Recognition of a cyanobacterial MpsC domain protein by an antibody Fv

The target was a Na+-translocating membrane potential-generating system MpsC domain-containing protein from Cyanophyceae. Its site was mostly helical, with aromatic and aliphatic side chains lying among several acidic ones.

Target sequence: MITEDLLAREFTRIIRQYYPTVGELLDGCYVKVIVSFWGKPPKRIRYVGIYCSEEIMPHIKAEKEIFREIADNMGLMQVVFLNASRLLRDPKSTLKNADPRLWLELHFIAA

Starting Fv: VH: QVQLVESGGGVVQPGRSLRLSCAASGFTISSRFMHWVRQAPGKGLEWVAVMVGSESKTDYVDSVKGRFTISRDNSKNTLYLQMNRLRAEDTAVYYCARIRIQLVETDDDDDYRRMDVWGQGTTVTVSS VL: DIQMTQSPSSLSASVGDRVTITCRASQGSENYQGWYQQKPGKAPKRLIYATSNLASGVPSRFSGSGSGTEFTLTISSVQPEDFVTYYCLQHYNKTWTFGGGTKVEIK

Structure prediction before any mutation:
């Protein structure tokens, strides 16, 4: 069964396979496949979230076309870049309760 | 409407060279996995080469390494296969294809941008 | 390069029969194993991706299974349009390998 976790791991693995130096940038990131529903009737879309620290963000964004290429070839809608440090600083966030795994992963990459 | 059209096939003697072209329309080849696949008379499909994405990474089946070169011209939206030192066993119909690494299908009913696309093929015959 | 052994090379069946085709790969990953159908004079069409996932628009009578290096395509009840040729495909270590093909013929 194809899960979001499998898709995220395979996205990372394919990047490392074809673009090894770009893949090394992902060692400092957390990659997640996110499911969203939009439109009427609702259509399921899947996209890649690349969470990284403020420090790494410019380096990751410099390779955006490679990330988008691989995501598109896998059937993923798009790639978004998310600031882990900013997400953890949000005092109104419910992230720890809503997605405890993501909350933990963001702490690892933002430390 | 997405389409691939191959050309440049013909009859050549062993040891000679031939260049195949694949004109793409309806999409831009520069960010896609583009392939050459061949089919010998009465035989099955054999993958030949791939050109991957923005940095033009390439790979080949062992039997053509060092003899064939895949390339593209982005301004003409055209993929090429340069075939050198041709052998009788290279005789085949050569297909150009956009084949993706697919792990999931979207719910988008008409996303033709993500479908596999194949050309009609061009015939290469290598004989003395 | 990966060696792919597809069997049988041909088989005969009647409409309504259950048909099974097997591929064995020297190396591989179930994530990038798939099955293609090719009608005479036509380009191949993807039926199955990632071993067991049905491609969009493909009838539910087609199914795939397998793991490691052995994979199976099954047609639960063969229809008249299914008497064509089938290929397995494997993507591994940046190379792509088709099986030798299986022609399904009407009995």
């Amino acid at each position: 069964m194809i899960t979001e976790d499998l898709l995220a791991r395979e996205f990372t693995r394919i990047i490392r396979q074809y673009y090894p130096t770009v893949g090394e940038l992902l060692d400092g990131c957390y990659v997640k496949v996110i499911v969203s529903f939009w439109g009427k009737p609702p259509k399921r879309i899947r996209y890649v979230g690349i969470y990284c620290s403020e420090e790494i963000m410019p380096h990751i964004k410099a390779e955006k076309e490679i990330f988008r290429e691989i995501a598109d070839n896998m059937g993923l809608m798009q790639v978004v870049f998310l600031n882990a440090s900013r997400l953890l600083r949000d005092p109104k966030s419910t992230l720890k309760n809503a997605d405890p795994r993501l909350w933990l992963e963001l702490h690892f990459i933002a430390a | 409407q997405v389409q691939l059209v191959e050309s440049g096939g013909g009859v050549v003697q062993p040891g000679r060279s031939l260049r195949l072209s694949c004109a793409a329309s309806g999409f831009t080849i520069s960010s896609r996995f583009m392939h050459w696949v061949r089919q010998a008379p009465g035989k099955g499909l054999e993958w030949v080469a791939v050109m991957v994405g923005s940095e033009s990474k390439t790979d080949y089946v062992d039997s053509v390494k060092g003899r064939f070169t895949i390339s593209r011209d982005n301004s003409k939206n055209t993929l090429y296969l340069q075939m050198n030192r041709l052998r009788a066993e290279d005789t085949a119909v050569y297909y150009c294809a956009r084949i993706r690494i697919q792990l999931v299908e979207t719910d988008d009913d008409d996303d033709y941008r993500r479908m596999d696309v194949w050309g009609q093929g061009t015939t290469v015959t290598v004989s003395s | 390069d990966i060696q792919m052994t597809q069997s049988p090379s041909s088989l005969s069946a009647s409409v309504g029969d259950r048909v099974t085709i097997t591929c064995r790969a020297s190396q591989g990953s179930e994530n990038y194993q798939g099955w293609y159908q090719q009608k005479p004079g036509k380009a191949p069409k993807r039926l199955i991706y990632a071993t067991s996932n049905l491609a969009s628009g493909v009838p539910s009578r087609f199914s795939g299974s397998g793991s490691g290096t052995e994979f199976t395509l099954t047609i639960s009840s063969v229809q008249p349009e299914d008497f064509v040729t089938y290929y397995c495909l494997q993507h591994y270590n940046k190379t792509w390998t088709f099986g030798g093909g299986t022609k399904v013929e009407i009995k």

All structures and binding outcomes described here came from computation, and none was measured. Numbering is sequential along each chain rather than by an antibody scheme. Antibody residues carry the label VH or VL, and unlabelled residues belong to the target.

In the starting model, VH F33, VH V52, VL H91 and VL K94 gathered around target Y18. CDR-H3 laid aliphatic side chains against L7 and I14 and paired its backbone with that of M74, while CDR-H2 faced Y19 and the helix bearing E63 and E69.

The first mutant, VL K94R, increased predicted affinity and became the best design so far. In CDR-L3, arginine rested against Q17 and Y18 just as lysine had, and elsewhere a backbone hydrogen bond appeared from VH S54 to Y19. The flat guanidinium group may have suited its aromatic neighbour better, although the local contacts did not show why.

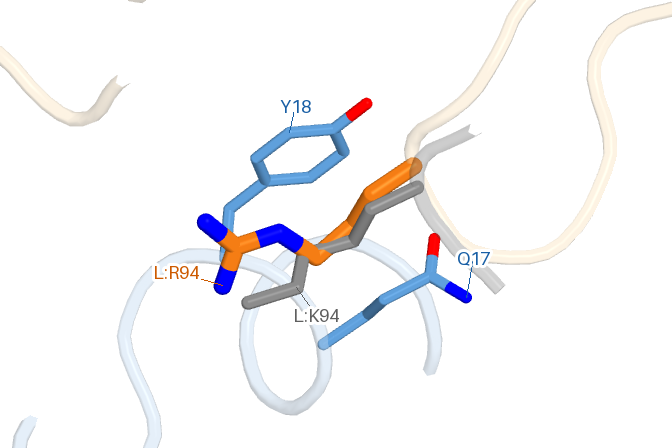
VL K94R beside Q17 and Y18, with the old side chain gray, the new one orange and target residues blue. In every panel, a dashed line is a polar contact in that particular model; the text follows the consensus of the predictions, so the two can differ.

VL A50V, in CDR-L2, left predicted affinity about the same and was not kept. Valine settled against I2, which alanine had only grazed, and some CDR-H3 contacts shifted. A little more nonpolar contact here apparently counted for little.

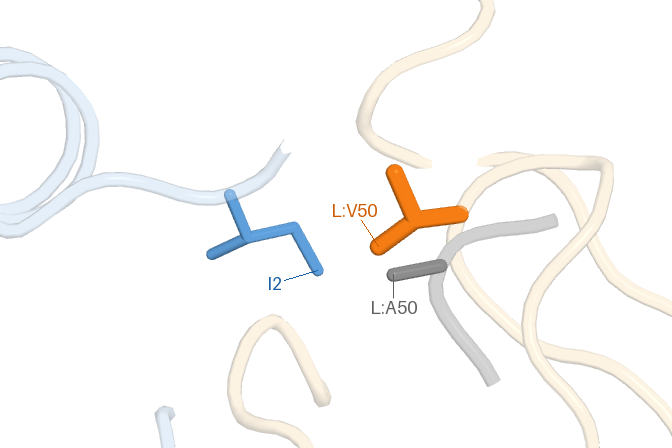
VL A50V beside target I2.

The pair VL N31Y and VL R94L scored below the best design so far and was dropped. Previously, the CDR-L1 asparagine had brushed L6 and E10, and the arginine had lain against Q17 and Y18. The mutant could not be placed reliably on the target, so its contacts offered no explanation, and neither edit could be blamed alone.

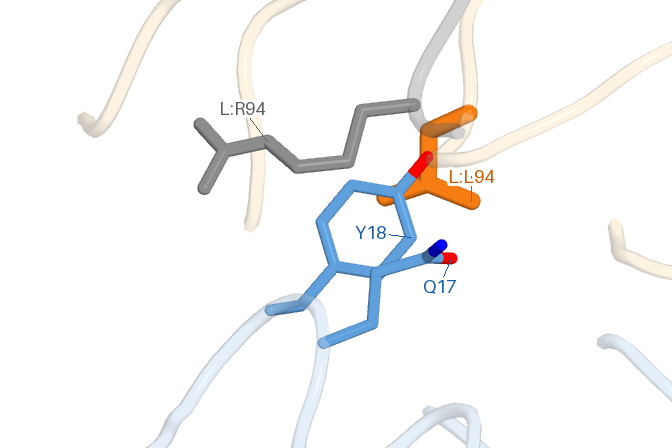
VL R94L near target Q17 and Y18, with the mutant laid onto the earlier design's pose.

VH L103I with VH R114T, both in CDR-H3, was computed to be unfavorable. The leucine had fitted against L7 and E10 while its backbone bonded to that of M74, and the arginine had formed a salt bridge with D72 and touched M77. No dependable model of the new complex emerged. Branching nearer the backbone or losing the positive charge might have mattered, and both original residues stayed.

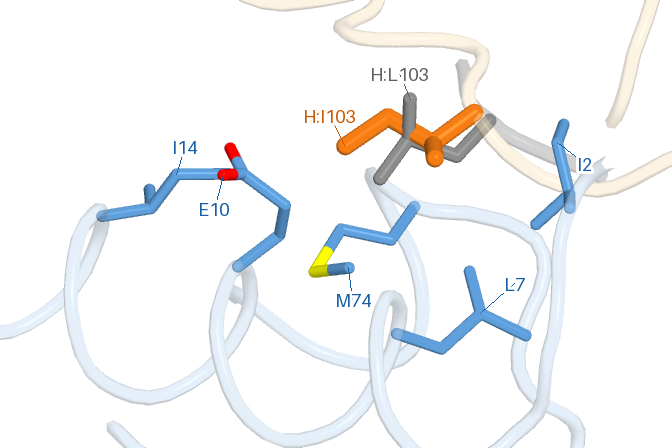
VH L103I among target I2, L7, E10, I14 and M74.

With VL Y32G, predicted affinity decreased. This CDR-L1 tyrosine had hydrogen-bonded to E10 and covered parts of E10 and I14, whereas glycine made no lasting contact. The tyrosine was retained, its likely value being a polar hydroxyl and a broad packing surface in one side chain.

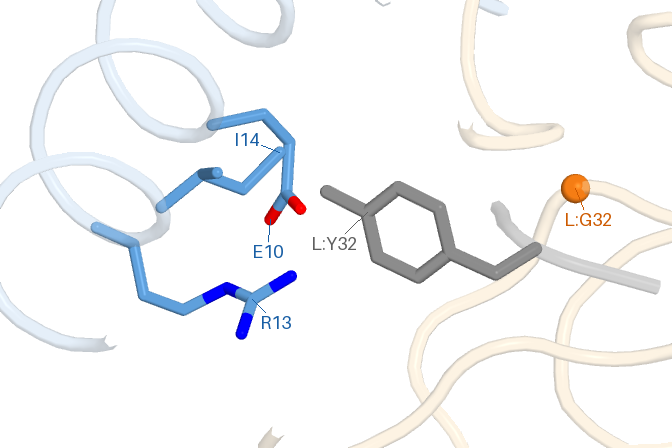
VL Y32G facing target E10, R13 and I14.

Together, VH K57R and VH T106H were predicted to be helpful, and both were carried forward. In CDR-H2, lysine had leaned on Y19, while arginine lay against Y18 and hydrogen-bonded to its backbone. In CDR-H3, threonine had scarcely reached G75 and M77, while histidine packed against M77. Either the new hydrogen bond or the fit of a ring against methionine could have supplied the gain.

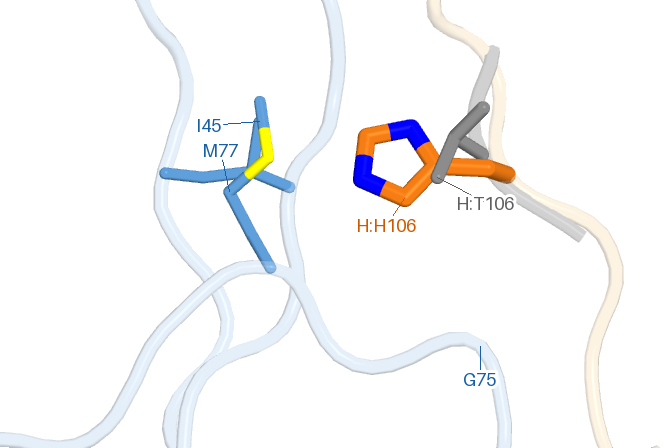
VH T106H near target I45, G75 and M77.

VH E55R scored far above the best design so far and was adopted. Both side chains packed against Y19 and I66 from CDR-H2, but arginine added a salt bridge with E63, a residue whose negative charge had sat close to that of VH E55 in the starting model. The reversal probably turned repulsion into attraction while preserving the packing. Nearby, VH S54 gained a hydrogen bond to E65, VH S31 met E69 and VH R57 met Y19, although VH G53 lost its backbone bond to E69.

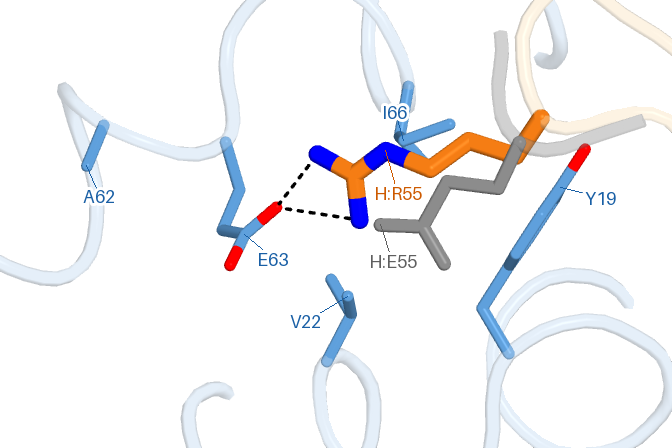
VH E55R among target Y19, V22, A62, E63 and I66.

Combining VH R32N with VL N31Y was computed to be favorable, and this mutant became the best design so far. In CDR-H1, the change to asparagine gave up a salt bridge with D72 and left only a glancing contact with N73. However, VH R100 now paired with D72, and VH I101 packed against N73 and M74. The VL tyrosine lay on L6 and E10, which the smaller asparagine had merely skimmed. Neither edit was tested alone. Since VL N31Y had also been in an unfavorable pair, that earlier loss may have reflected VL R94L or the different background.

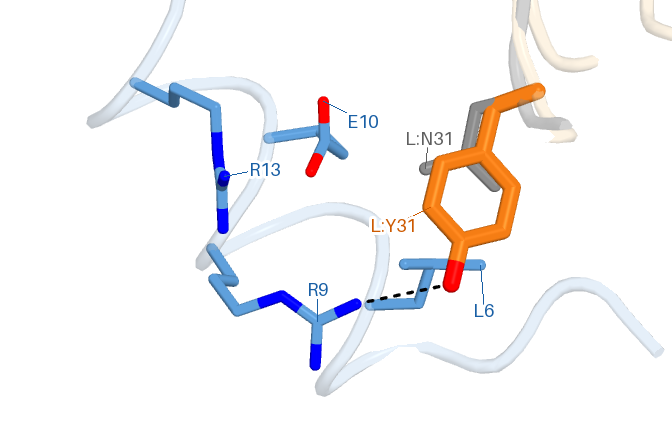
VL N31Y beside target L6, R9, E10 and R13.

VH V52A was predicted to be harmful and was set aside. Valine had pressed against Y18 and made a backbone hydrogen bond to Y19, whereas alanine hardly reached Y18, Y19 or E69. Packing by VH S31 and VH I101 was also reduced, suggesting that the bulk of valine helped seat the neighbouring loops as well as CDR-H2.

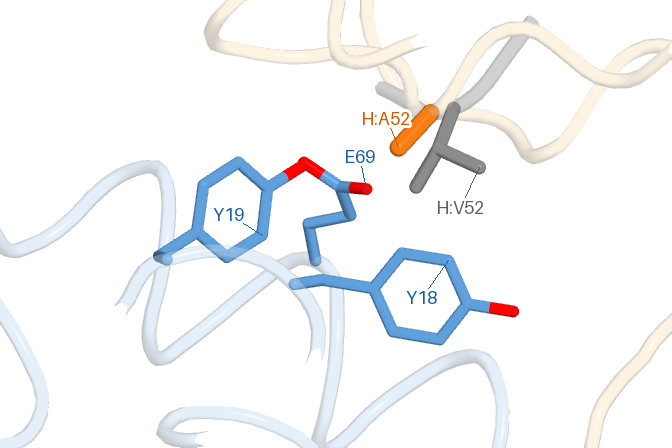
VH V52A near target Y18, Y19 and E69.

The mutant carrying VH S54A and VL W96Y scored below the best design so far and was not kept. Without its hydroxyl, the CDR-H2 residue lost side-chain hydrogen bonds to E65 and E69, keeping only the backbone bond to E69. In CDR-L3, tryptophan and tyrosine alike made marginal contact with Y18. The lost serine bonds were the more visible cause, though the edits were not separated.

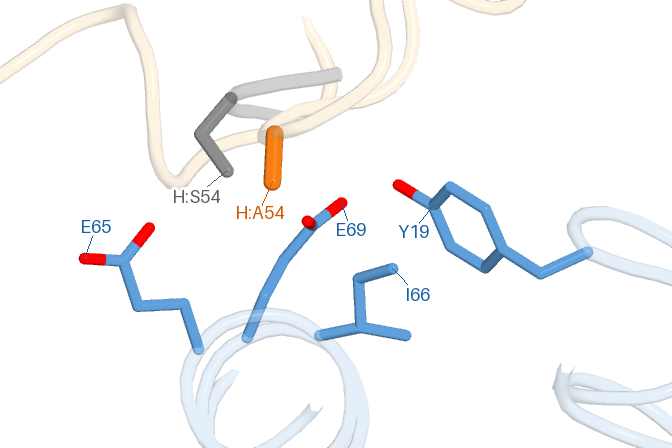
VH S54A beside target Y19, E65, I66 and E69.

VH E105K was predicted to be harmless but brought no gain, so glutamate remained. Either residue at this CDR-H3 position only grazed R46. Reversing the charge probably mattered little because the side chain was so loosely engaged.

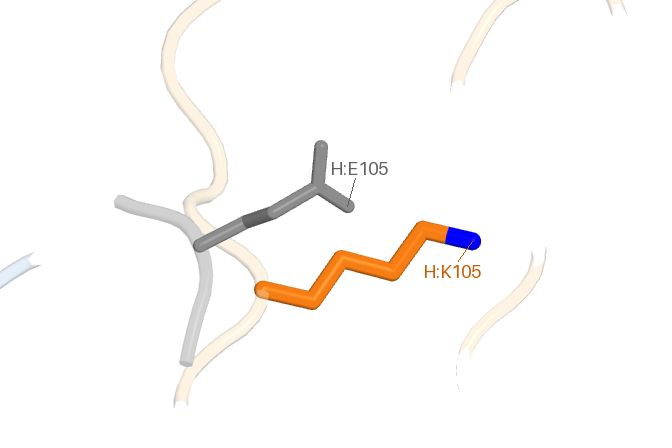
VH E105K, with no target residue close enough to be drawn.

When VH V52A and VH S54A were made together, predicted affinity decreased, and neither was retained. Close packing on Y18 and the hydroxyl bonds to E65 and E69 disappeared again. VH A54 picked up contact with I66 and VH G53 regained its backbone bond to E69, but these apparently did not compensate.

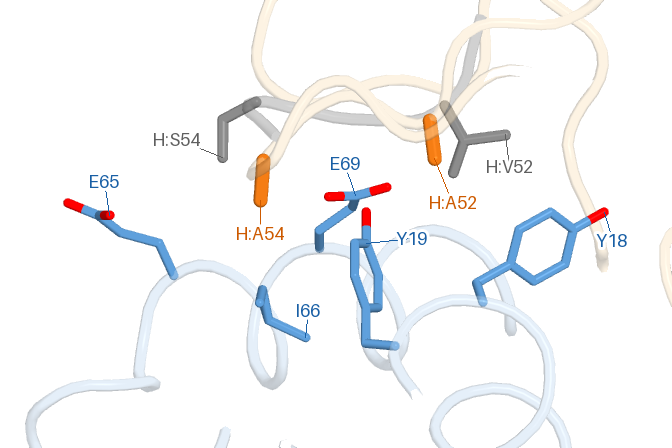
VH V52A and VH S54A with target Y18, Y19, E65, I66 and E69.

VH F33R was computed to be strongly unfavorable and was discarded. The CDR-H1 phenylalanine had nestled among Y18, I70 and N73. The mutant's binding geometry was too uncertain to interpret, but placing a charged group in this largely nonpolar space would plausibly have cost both packing and hydration.

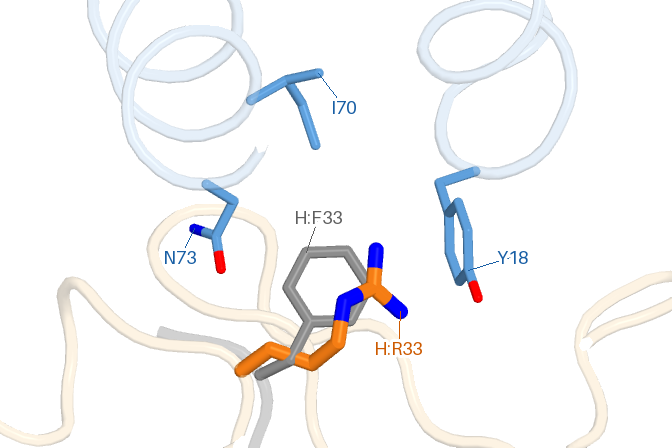
VH F33R near target Y18, I70 and N73, with the mutant laid onto the earlier design's pose.

VL S29I scored about level with the best design so far and was not carried forward. Neither serine nor isoleucine at this CDR-L1 position touched the target consistently. Other contacts shifted without evident net effect, including a new salt bridge between VL E30 and R9 and some lost packing in CDR-H3.

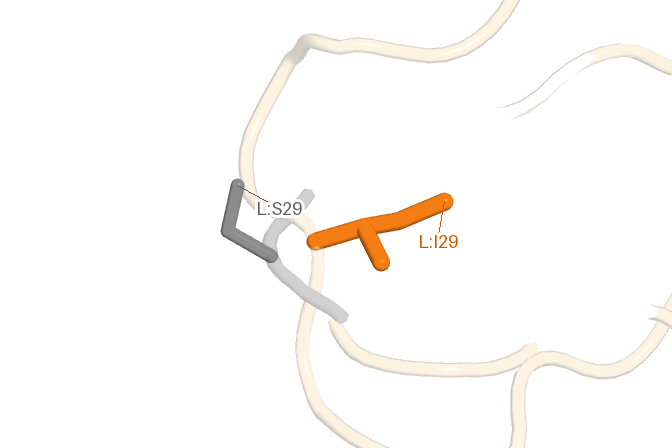
VL S29I, with no target residue close enough to be drawn.

Pairing VH S54A with VL H91P caused a large decrease in predicted affinity. The serine's side-chain bonds to E65 and E69 were again lost, and in CDR-L3 the histidine's hydrogen bond to Y18 gave way to a proline with no stable contact. Other mutants containing VH S54A had fallen less, which suggested an added cost from proline, perhaps through its constraint on the loop backbone. That edit was not tested alone.

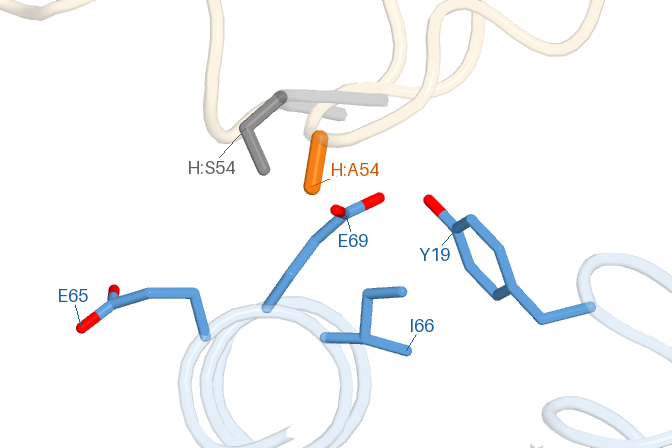
VH S54A with target Y19, E65, I66 and E69.

The best design overall carried VH R32N, VH E55R, VH K57R, VH T106H, VL N31Y and VL K94R. Its predicted affinity was far above that of the starting Fv, and its interface was modelled with confidence.

Final Fv: VH: QVQLVESGGGVVQPGRSLRLSCAASGFTISSNFMHWVRQAPGKGLEWVAVMVGSRSRTDYVDSVKGRFTISRDNSKNTLYLQMNRLRAEDTAVYYCARIRIQLVEHDDDDDYRRMDVWGQGTTVTVSS VL: DIQMTQSPSSLSASVGDRVTITCRASQGSEYYQGWYQQKPGKAPKRLIYATSNLASGVPSRFSGSGSGTEFTLTISSVQPEDFVTYYCLQHYNRTWTFGGGTKVEIK

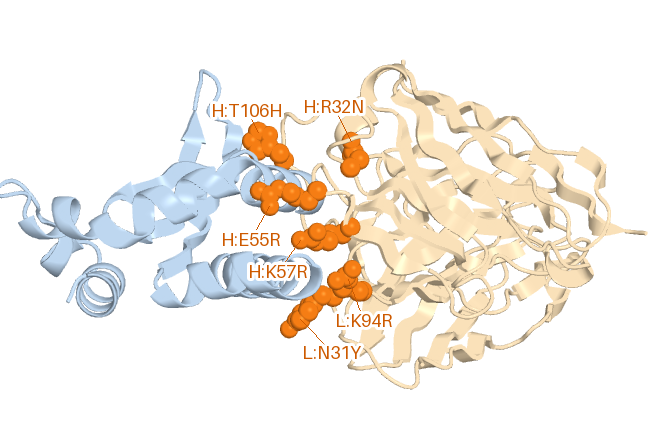
The whole final complex, with the target pale blue, the Fv pale orange and side chains that differ from the start shown as orange spheres.

For this target, the predictions favored enclosing Y18 and Y19 with an aromatic ring at VH 33, a branched nonpolar side chain at VH 52, a hydrogen-bonding histidine at VL 91 and arginine at VL 94. Along the acidic helix, they favored arginine at VH 55 opposite E63, the clearest single gain, and a small hydroxyl side chain at VH 54 for E65 and E69. The rest of the modelled interface relied on tyrosine at VL 32 over E10 and I14, aliphatic residues at VH 101, VH 103 and VH 104 near L7, I14 and M74, and salt bridges from VH R100 to D72 and from VH D107 to R44. VH N32, VH R57, VH H106 and VL Y31 were supported only as members of pairs. The predictions argued against shrinking well-packed side chains, putting charge at VH 33 and, less certainly, putting proline at VL 91. They offered little reward for edits at the loosely engaged VL 29, VL 50 and VH 105.